# Designing a minibinder for a sodium:proton antiporter

A lone cysteine sits amid the largely nonpolar helical surface that forms the binding site on this target, a sodium:proton antiporter from Pseudomonadota.

Target sequence: MRRVTAALGLTGRFVRALVLSAWQTVRVIFRASTDADRAPVPAFVRVRFAPMTETGAALLGCMVSLTPGTTTLDIDMGQHELLVHVLDRADIDGLVDGIRTDFEPGLLALFGTGEGA

The starting binder has 70 residues and meets the target with two helices and the loop between them.

Starting sequence: DKLLEAAEIILNDLELKLENAEKQFKAIKKRADDDDEDDAELADKMFEFLKKAFKAFIKAVKKIIELLNQ

In silico complex, binder last:
């Protein structure tokens, strides 16, 4: 029962993150259409996540991919890192913050291995 | 109209992202052997709900495109 509550909270936080990401993505596209010097610069970034099962990491990667402007390319279970393509490198801090505040706590409650010390 | 074109590009990208996310989730979960069946079922249910939320966003973008065509 508590696992269902954690799952619902995580889903709610995902929806919030989706809205914020979508707003930022629209702003980037709008700036690119009005000022060519402001075009988004894509980047590949590796983002560390707290120890969790492969199922938990798969959900994390999917949440990132379902966030506009980011796509999970690979999940490294050995290093606990996501390889993420971001549409605009300016959004990397938002990606990291979303993972740590919006996704990771619920995922750790559901799928954490207890190894994070 | 530049705004309409941007909205259509966003829509197509969102639909592709949904398809790719489902493929990645299933592939990684199929390799996972450190979960019991109840945890795997919970993860499946969560992913389906996340897809539903993402589809709602896609629907909103489609509505914006429809309004821009008027």
């Amino acid at each position: 029962m508590r696992r269902v509550t954690a799952a619902l909270g995580l889903t709610g936080r995902f929806v919030r993150a989706l809205v914020l990401s979508a707003w930022q993505t629209v702003r980037v596209i709008f700036r690119a259409s009005t000022d060519a010097d402001r075009a988004p610069v894509p980047a590949f970034v590796r983002v560390r996540f707290a120890p969790m099962t492969e199922t938990g990491a798969a959900l994390l990667g999917c949440m990132v991919s379902l966030t506009p402007g980011t796509t999970t390319l690979d999940i490294d279970m050995g290093q606990h890192e996501l390889l993420v393509h971001v549409l605009d490198r300016a959004d990397i801090d938002g990606l990291v913050d979303g993972i740590r505040t919006d996704f990771e706590p619920g995922l750790l409650a559901l799928f954490g291995t207890g190894e994070g010390a | 109209d530049k705004l309409l074109e941007a909205a259509e590009i966003i829509l197509n990208d969102l639909e592709l992202k949904l398809e790719n996310a489902e493929k990645q989730f299933k592939a990684i979960k199929k390799r996972a052997d450190d979960d019991d069946e109840d945890d795997a079922e919970l993860a499946d249910k969560m992913f389906e709900f996340l897809k539903k939320a993402f589809k709602a966003f896609i629907k909103a973008v489609k509505k914006i495109i429809e309004l821009l065509n008027q």

No experiment stands behind the structures or binding outcomes described here; all are computed predictions. Each variant is built from the running best and compared with it.

## Ile10→Leu + Lys17→Glu

Q: Which direction does predicted binding move with Ile10→Leu + Lys17→Glu?

A: Nowhere; it stays about flat, and neither swap is kept. Binder position 10 shifts from the target's Ile29 to its Thr25 and Val26, while binder Ile9 takes over the Ile29 contact. Glu17 loses the lysine's hydrogen bonds to target Thr71 and the Thr70 backbone. The gains and losses may cancel.

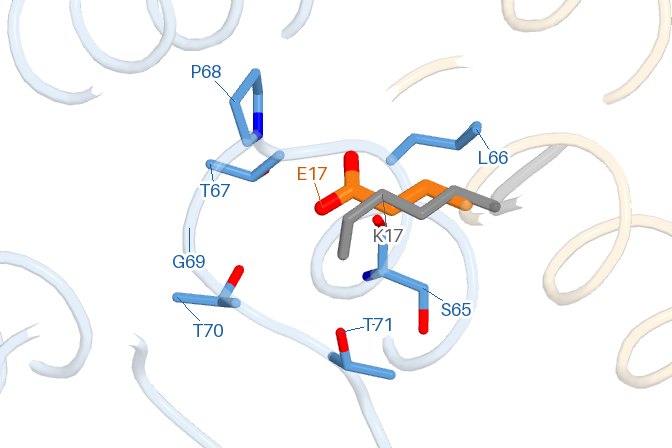
Lys17→Glu beside target residues Ser65 through Thr71, with the old side chain gray, the new one orange and the target's residues blue. These views use one predicted model apiece and draw its polar contacts as dashes; the description keeps to bonds found in a majority of the models.

## Lys2→Pro + Phe54→Thr

Q: Is the Lys2→Pro + Phe54→Thr variant modelled as a weaker or stronger partner for the target?

A: Stronger, it appears, and it becomes the running best. Binder Pro2 rests against target Phe30 and Ser33, where lysine has no lasting contact, and nearby Glu5 and Ala6 reach target Ile29. Thr54 largely gives up the phenylalanine's packing against target Leu18 and Leu66, and hydrogen bonds to target Thr71 and Thr72 disappear elsewhere. Better seating of the first helix may outweigh these losses, though neither swap is tested alone.

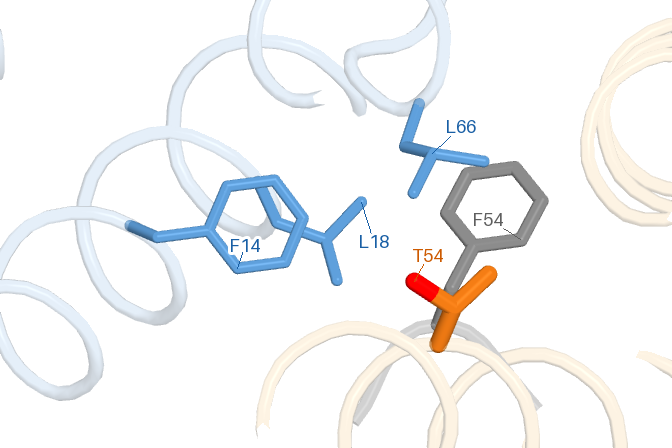
Phe54→Thr beside target Phe14, Leu18 and Leu66.

## Ala21→Thr + Phe49→Asn

Q: Consider Ala21→Thr + Phe49→Asn. Does it raise, lower, or preserve computed binding?

A: It raises it, and both swaps carry forward. Binder Thr21 meets target Cys62 and Leu66, as alanine does, perhaps filling the space more fully. Asn49 only grazes target Thr11, whereas phenylalanine lies against both Leu8 and Thr11. The contacts do not clearly explain the gain.

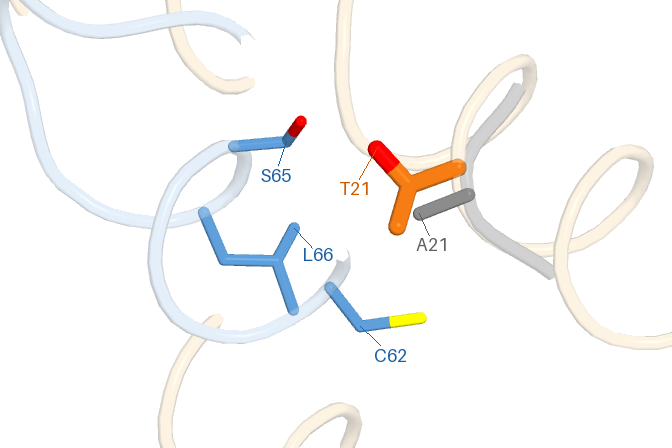
Ala21→Thr beside target Cys62, Ser65 and Leu66.

## Arg31→Asn + Ala32→Arg + Leu50→Val

Q: Does the Arg31→Asn + Ala32→Arg + Leu50→Val variant lose predicted affinity?

A: Yes, affinity is lost in the model, so the running best stands. Neutral Asn31 cannot keep the binder's salt bridge to target Glu54, and position 32 moves from Glu54 to target Thr55. Val50 still touches target Phe14 and Met63, but with a shorter side chain. The missing charge pair or a looser fit could be responsible.

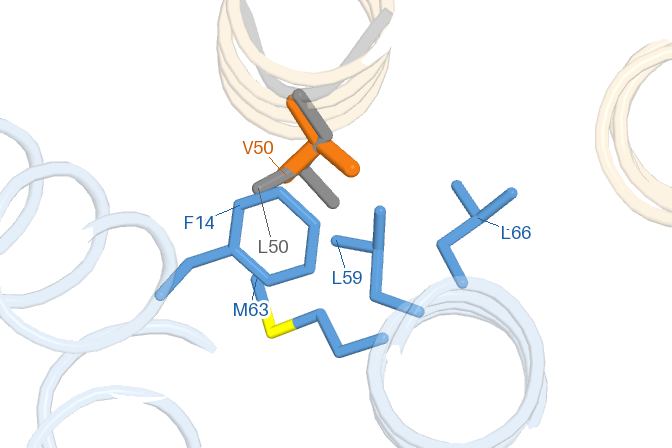
Leu50→Val beside target Phe14, Leu59, Met63 and Leu66.

## Pro2→Leu + Asp34→Asn

Q: True or false: Pro2→Leu + Asp34→Asn would boost the binder's predicted affinity.

A: False; it goes down, and both swaps are dropped. Binder Leu2 keeps the proline's partners, target Phe30 and Ser33, but Glu5 leaves target Ile29. Asn34 loses the aspartate's faint contact with target Thr53 and Thr55. Rigid proline may set up the start of the helix better, although the loop swap could also matter.

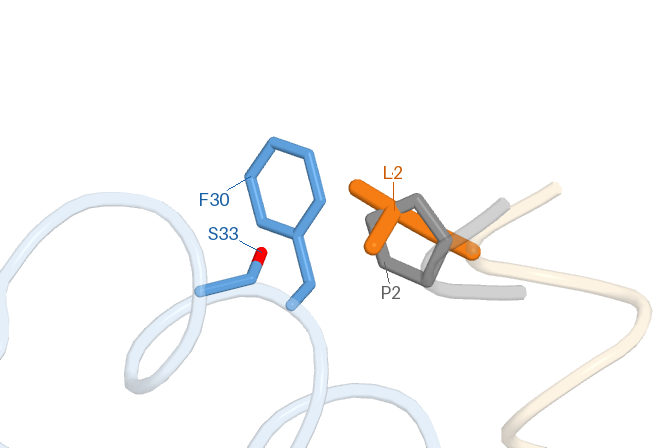
Pro2→Leu beside target Phe30 and Ser33.

## Asn49→Asp + Leu50→Glu

Q: Is the Asn49→Asp + Leu50→Glu variant expected to be a stronger or weaker binder than the running best?

A: Far weaker, and it is discarded. No reliable bound structure emerges, so only the old contacts offer clues. Binder Leu50 nestles against target Phe14 and Met63, and burying a carboxylate among those greasy side chains is probably costly. Asp49 adds another negative charge next door.

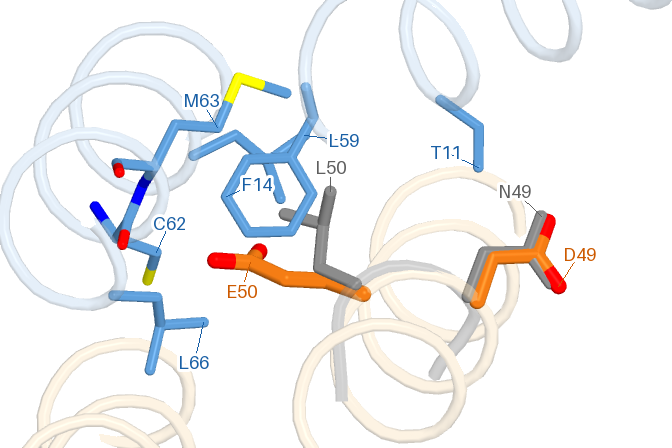
Asn49→Asp + Leu50→Glu laid onto the earlier design's pose, beside target Thr11, Phe14, Met63 and Leu66.

## Ile9→Lys + Asn49→Ser

Q: Which direction does computed binding move with Ile9→Lys + Asn49→Ser?

A: Nowhere much, and the running best is unchanged. Binder Lys9 still leans on target Ile29, presumably through the hydrocarbon part of its side chain. Ser49, like asparagine, merely brushes target Thr11. Both positions seem to tolerate some variety.

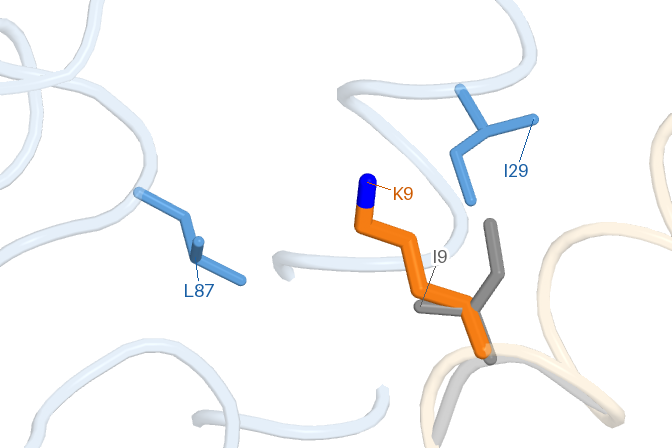
Ile9→Lys beside target Ile29 and Leu87.

## Ile10→Leu + Thr54→Met

Q: Is the Ile10→Leu + Thr54→Met variant predicted to be a weaker or stronger partner?

A: Apparently neither, so it is not kept. Binder Leu10 adds target Val26 and Pro68 to the isoleucine's partners, Ala22 and Thr25, and Met54 restores packing against target Leu18 and Leu66. Meanwhile binder Glu5 and Ala6 slip off target Ile29 and Val26, respectively, which may offset the extra packing.

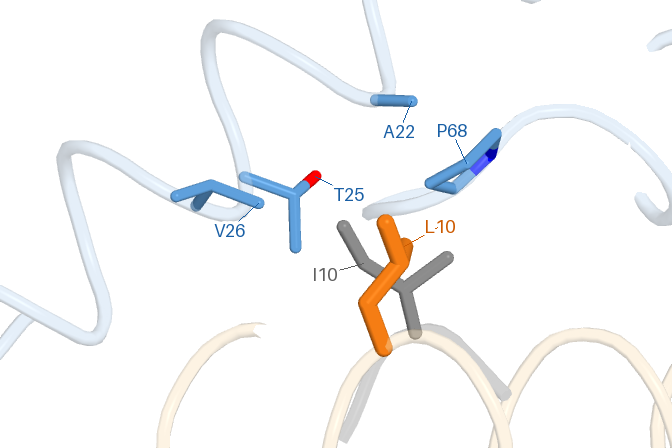
Ile10→Leu beside target Ala22, Thr25, Val26 and Pro68.

## Leu50→His + Phe57→Pro

Q: Consider Leu50→His + Phe57→Pro. Does it raise, lower, or preserve modelled binding?

A: It lowers it sharply, and neither swap survives. The binder can no longer be placed with confidence. Polar histidine replaces the leucine facing target Phe14 and Met63. Proline removes the ring covering target Leu18, Val19 and Ala22, and may also kink the binder's second helix. Either change could undo this hydrophobic face.

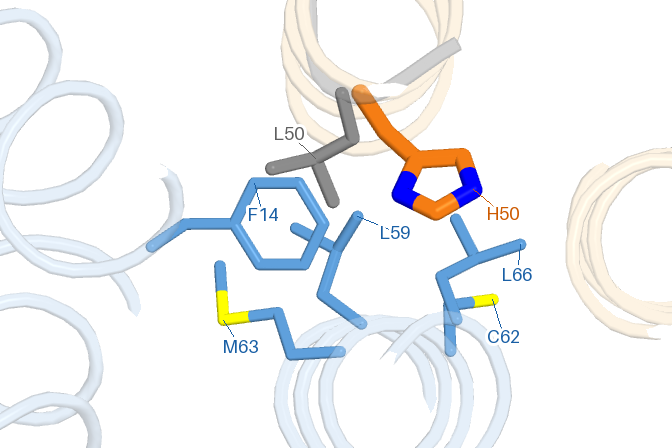
Leu50→His laid onto the earlier design's pose, beside target Phe14, Leu59, Cys62, Met63 and Leu66.

## Glu5→Asp + Phe25→Asp

Q: Does the Glu5→Asp + Phe25→Asp variant lose computed affinity?

A: Yes, a great deal, and it is set aside with its bound arrangement uncertain. In the running best, binder Phe25 covers target Ala58, Leu59 and Cys62. A small, charged aspartate suits that patch poorly and is the likelier cause, though shortening Glu5 beside target Ile29 may contribute.

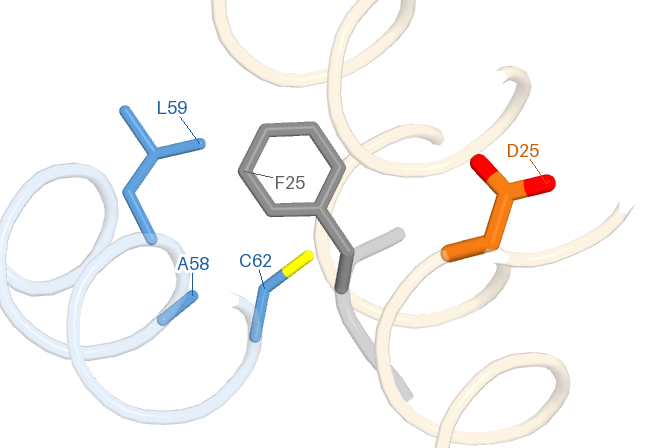
Phe25→Asp beside target Ala58, Leu59 and Cys62.

## Ala6→Leu + Lys17→Tyr

Q: True or false: Ala6→Leu + Lys17→Tyr would boost modelled affinity.

A: False; it falls steeply, and the running best stays. The variant has no trustworthy placement on the target. Before the swaps, binder Ala6 tucks against target Val26 and Ile29, and Lys17 hydrogen-bonds to the backbone of target Ser65, Thr67 and Thr70. Leucine may crowd the first spot, while tyrosine's bulky ring probably cannot reproduce the bonds at the second.

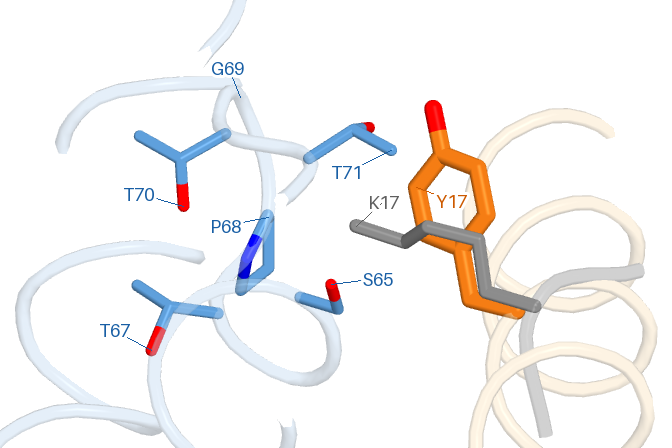
Lys17→Tyr beside target Ser65 and Thr67 through Thr71.

## Ile10→Leu + Gln24→Met

Q: Is the Ile10→Leu + Gln24→Met variant predicted to bind more strongly or more weakly than the running best?

A: More strongly, and both swaps are adopted. Binder Gln24 only skims target Thr72, whereas flexible, nonpolar Met24 settles onto target Gly61 and Cys62. Leu10 meets target Ala22, Val26 and Pro68. Since the earlier variants with Leu10 come out level, methionine seems the likelier source of the gain, but it is not tested alone.

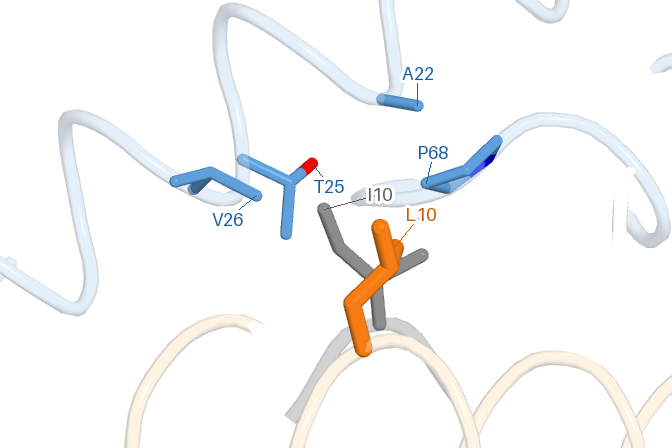
Ile10→Leu beside target Ala22, Thr25, Val26 and Pro68.

## Leu3→Ile + Asp35→His + Asp39→Tyr

Q: Which direction does predicted binding move with Leu3→Ile + Asp35→His + Asp39→Tyr?

A: Far downward, so none is kept, and no dependable complex emerges. In the running best, binder Asp39 forms a salt bridge with target Arg3, Asp35 hydrogen-bonds to target Thr53 and Thr55, and Leu3 touches target Phe30. Removing both carboxylates plausibly releases the polar anchors at the loop end of the binder.

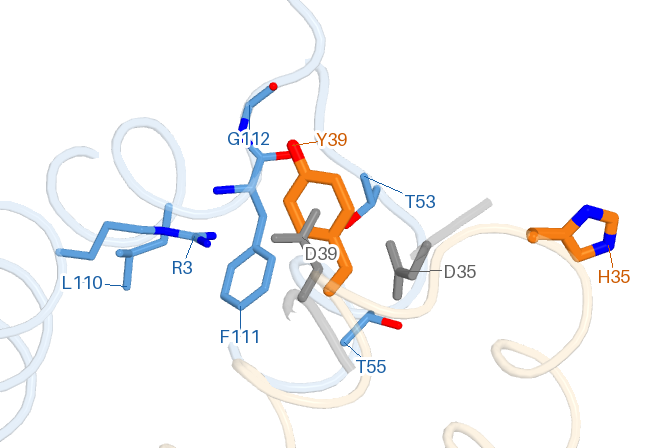
Asp35→His + Asp39→Tyr laid onto the earlier design's pose, beside target Arg3, Thr53, Thr55 and Phe111.

## Asp13→Pro + Lys17→Glu

Q: Is the Asp13→Pro + Lys17→Glu variant modelled as a weaker or stronger partner?

A: Much weaker, it appears, and it is dropped. Binder Glu17 trades the lysine's backbone bonds for a hydrogen bond to target Thr71. Pro13 makes no lasting contact, and neighbouring Leu14 loses target Pro68. Proline cannot donate a backbone hydrogen bond, so in mid-helix it may distort the binder in a way it would not at position 2.

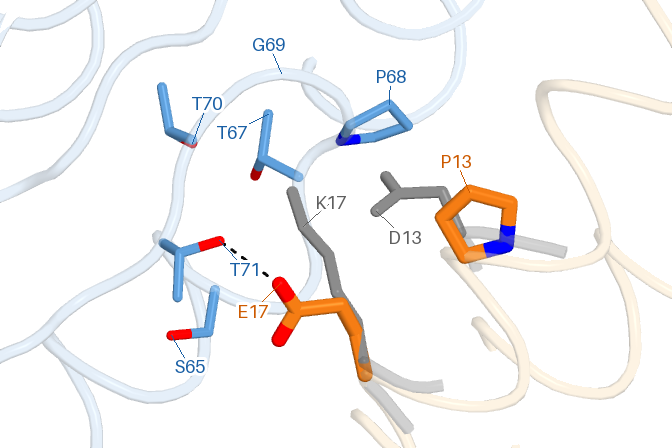
Asp13→Pro + Lys17→Glu beside target Ser65 and Thr67 through Thr71.

## Ala32→Arg + Phe47→His + Phe57→Tyr

Q: Consider Ala32→Arg + Phe47→His + Phe57→Tyr. Does it raise, lower, or preserve predicted binding?

A: It lowers it greatly, leaving the running best in place. Binder Tyr57 keeps target Ala22 but loses Leu18 and Val19. His47 still meets target Cys62, now with a more polar ring, and Arg32 leaves target Glu54 to hydrogen-bond with Thr55. Added polarity against nonpolar surface is a plausible cause, though Arg32 also appears in an earlier losing variant.

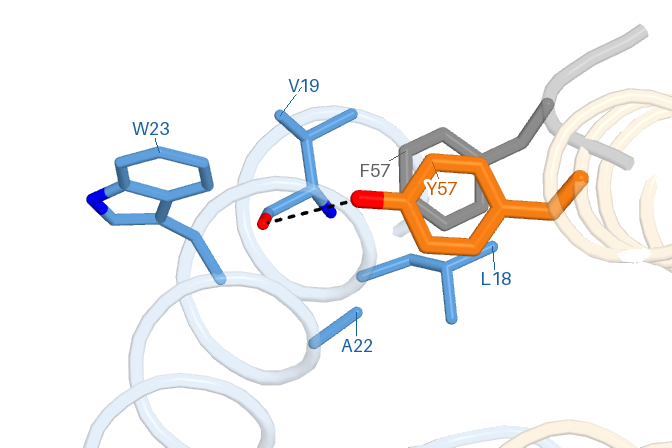
Phe57→Tyr beside target Leu18, Val19, Ala22 and Trp23.

## Lys17→Glu + Asp38→Glu + Ala53→Ile

Q: Does the Lys17→Glu + Asp38→Glu + Ala53→Ile variant lose computed affinity?

A: No, it is predicted to gain affinity and becomes the running best. Binder Ile53 keeps the alanine's contact with target Phe14 and extends to Val15. Glu17 again exchanges backbone bonds for one to target Thr71, while Glu38 has no steady partner. Elsewhere, binder Leu18 reaches target Leu66, and Met46 trades target Ala7 for Leu110 and Phe111. Broader hydrophobic coverage may explain the gain, but no single swap can be credited.

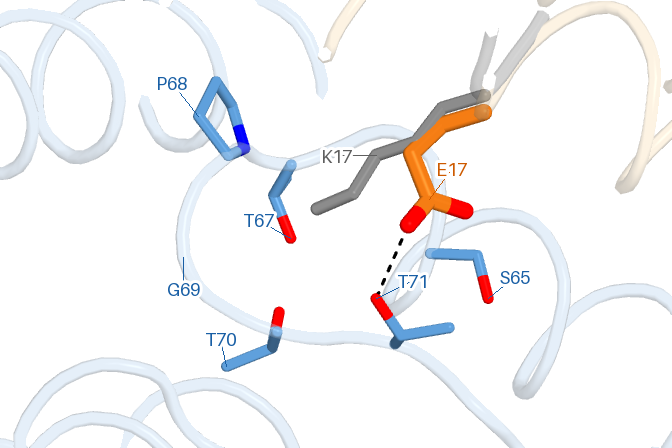
Lys17→Glu beside target Ser65 and Thr67 through Thr71.

## Glu17→Tyr + Asp39→Asn

Q: True or false: Glu17→Tyr + Asp39→Asn would boost expected affinity.

A: False; it drops heavily, and the swaps are rejected. Where this variant sits is unclear. Tyrosine replaces the binder glutamate bonded to target Thr71, and Asn39 keeps aspartate's shape without the charge that pairs with target Arg3. Crowding, the broken salt bridge or both could be at fault.

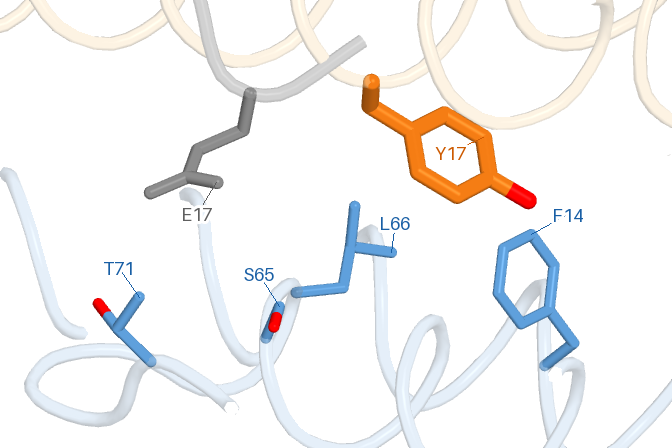
Glu17→Tyr beside target Phe14, Ser65, Leu66 and Thr71.

## The overall best

The best design carries Lys2→Pro + Ile10→Leu + Lys17→Glu + Ala21→Thr + Gln24→Met + Asp38→Glu + Phe49→Asn + Ala53→Ile + Phe54→Thr. It is predicted to bind far better than the starting design, with a confidently modelled interface.

Final sequence: DPLLEAAEILLNDLELELENTEKMFKAIKKRADDDDEEDAELADKMFENLKKITKAFIKAVKKIIELLNQ

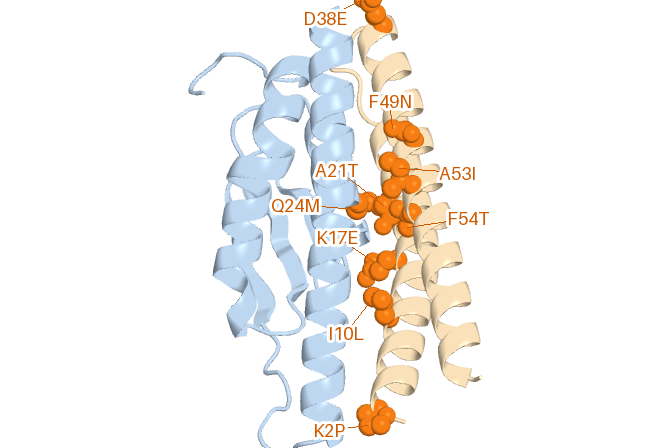
The whole final complex, with the target pale blue, the binder pale orange and side chains that differ from the start as orange spheres.

## What this target wants

The predictions favor a broad, mostly nonpolar face. Binder Thr21, Met24, Phe25 and Phe47 surround target Cys62, while binder Leu50, Ile53 and Phe57 follow the target helix from Phe14 to Ala22. Binder Leu42 and Met46 cover target Leu110 and Phe111. Early in the first helix, Pro2, a small Ala6 and an aliphatic residue at 10 suit the target stretch from Ala22 to Thr34.

Around this face, the predictions favor keeping matched polar groups: binder Arg31 with target Glu54, Asp35 with target Thr55, and Asp39 with target Arg3. Binder position 17 accepts a flexible, hydrogen-bonding lysine or glutamate, and positions 49 and 54 need no aromatic ring.

They disfavor charged or more polar replacements at binder positions 25, 47, 50 and 57, tyrosine at 17, arginine at 32, loss of the charge at 39, and proline in mid-helix. Because every variant combines swaps, each of these preferences remains an inference.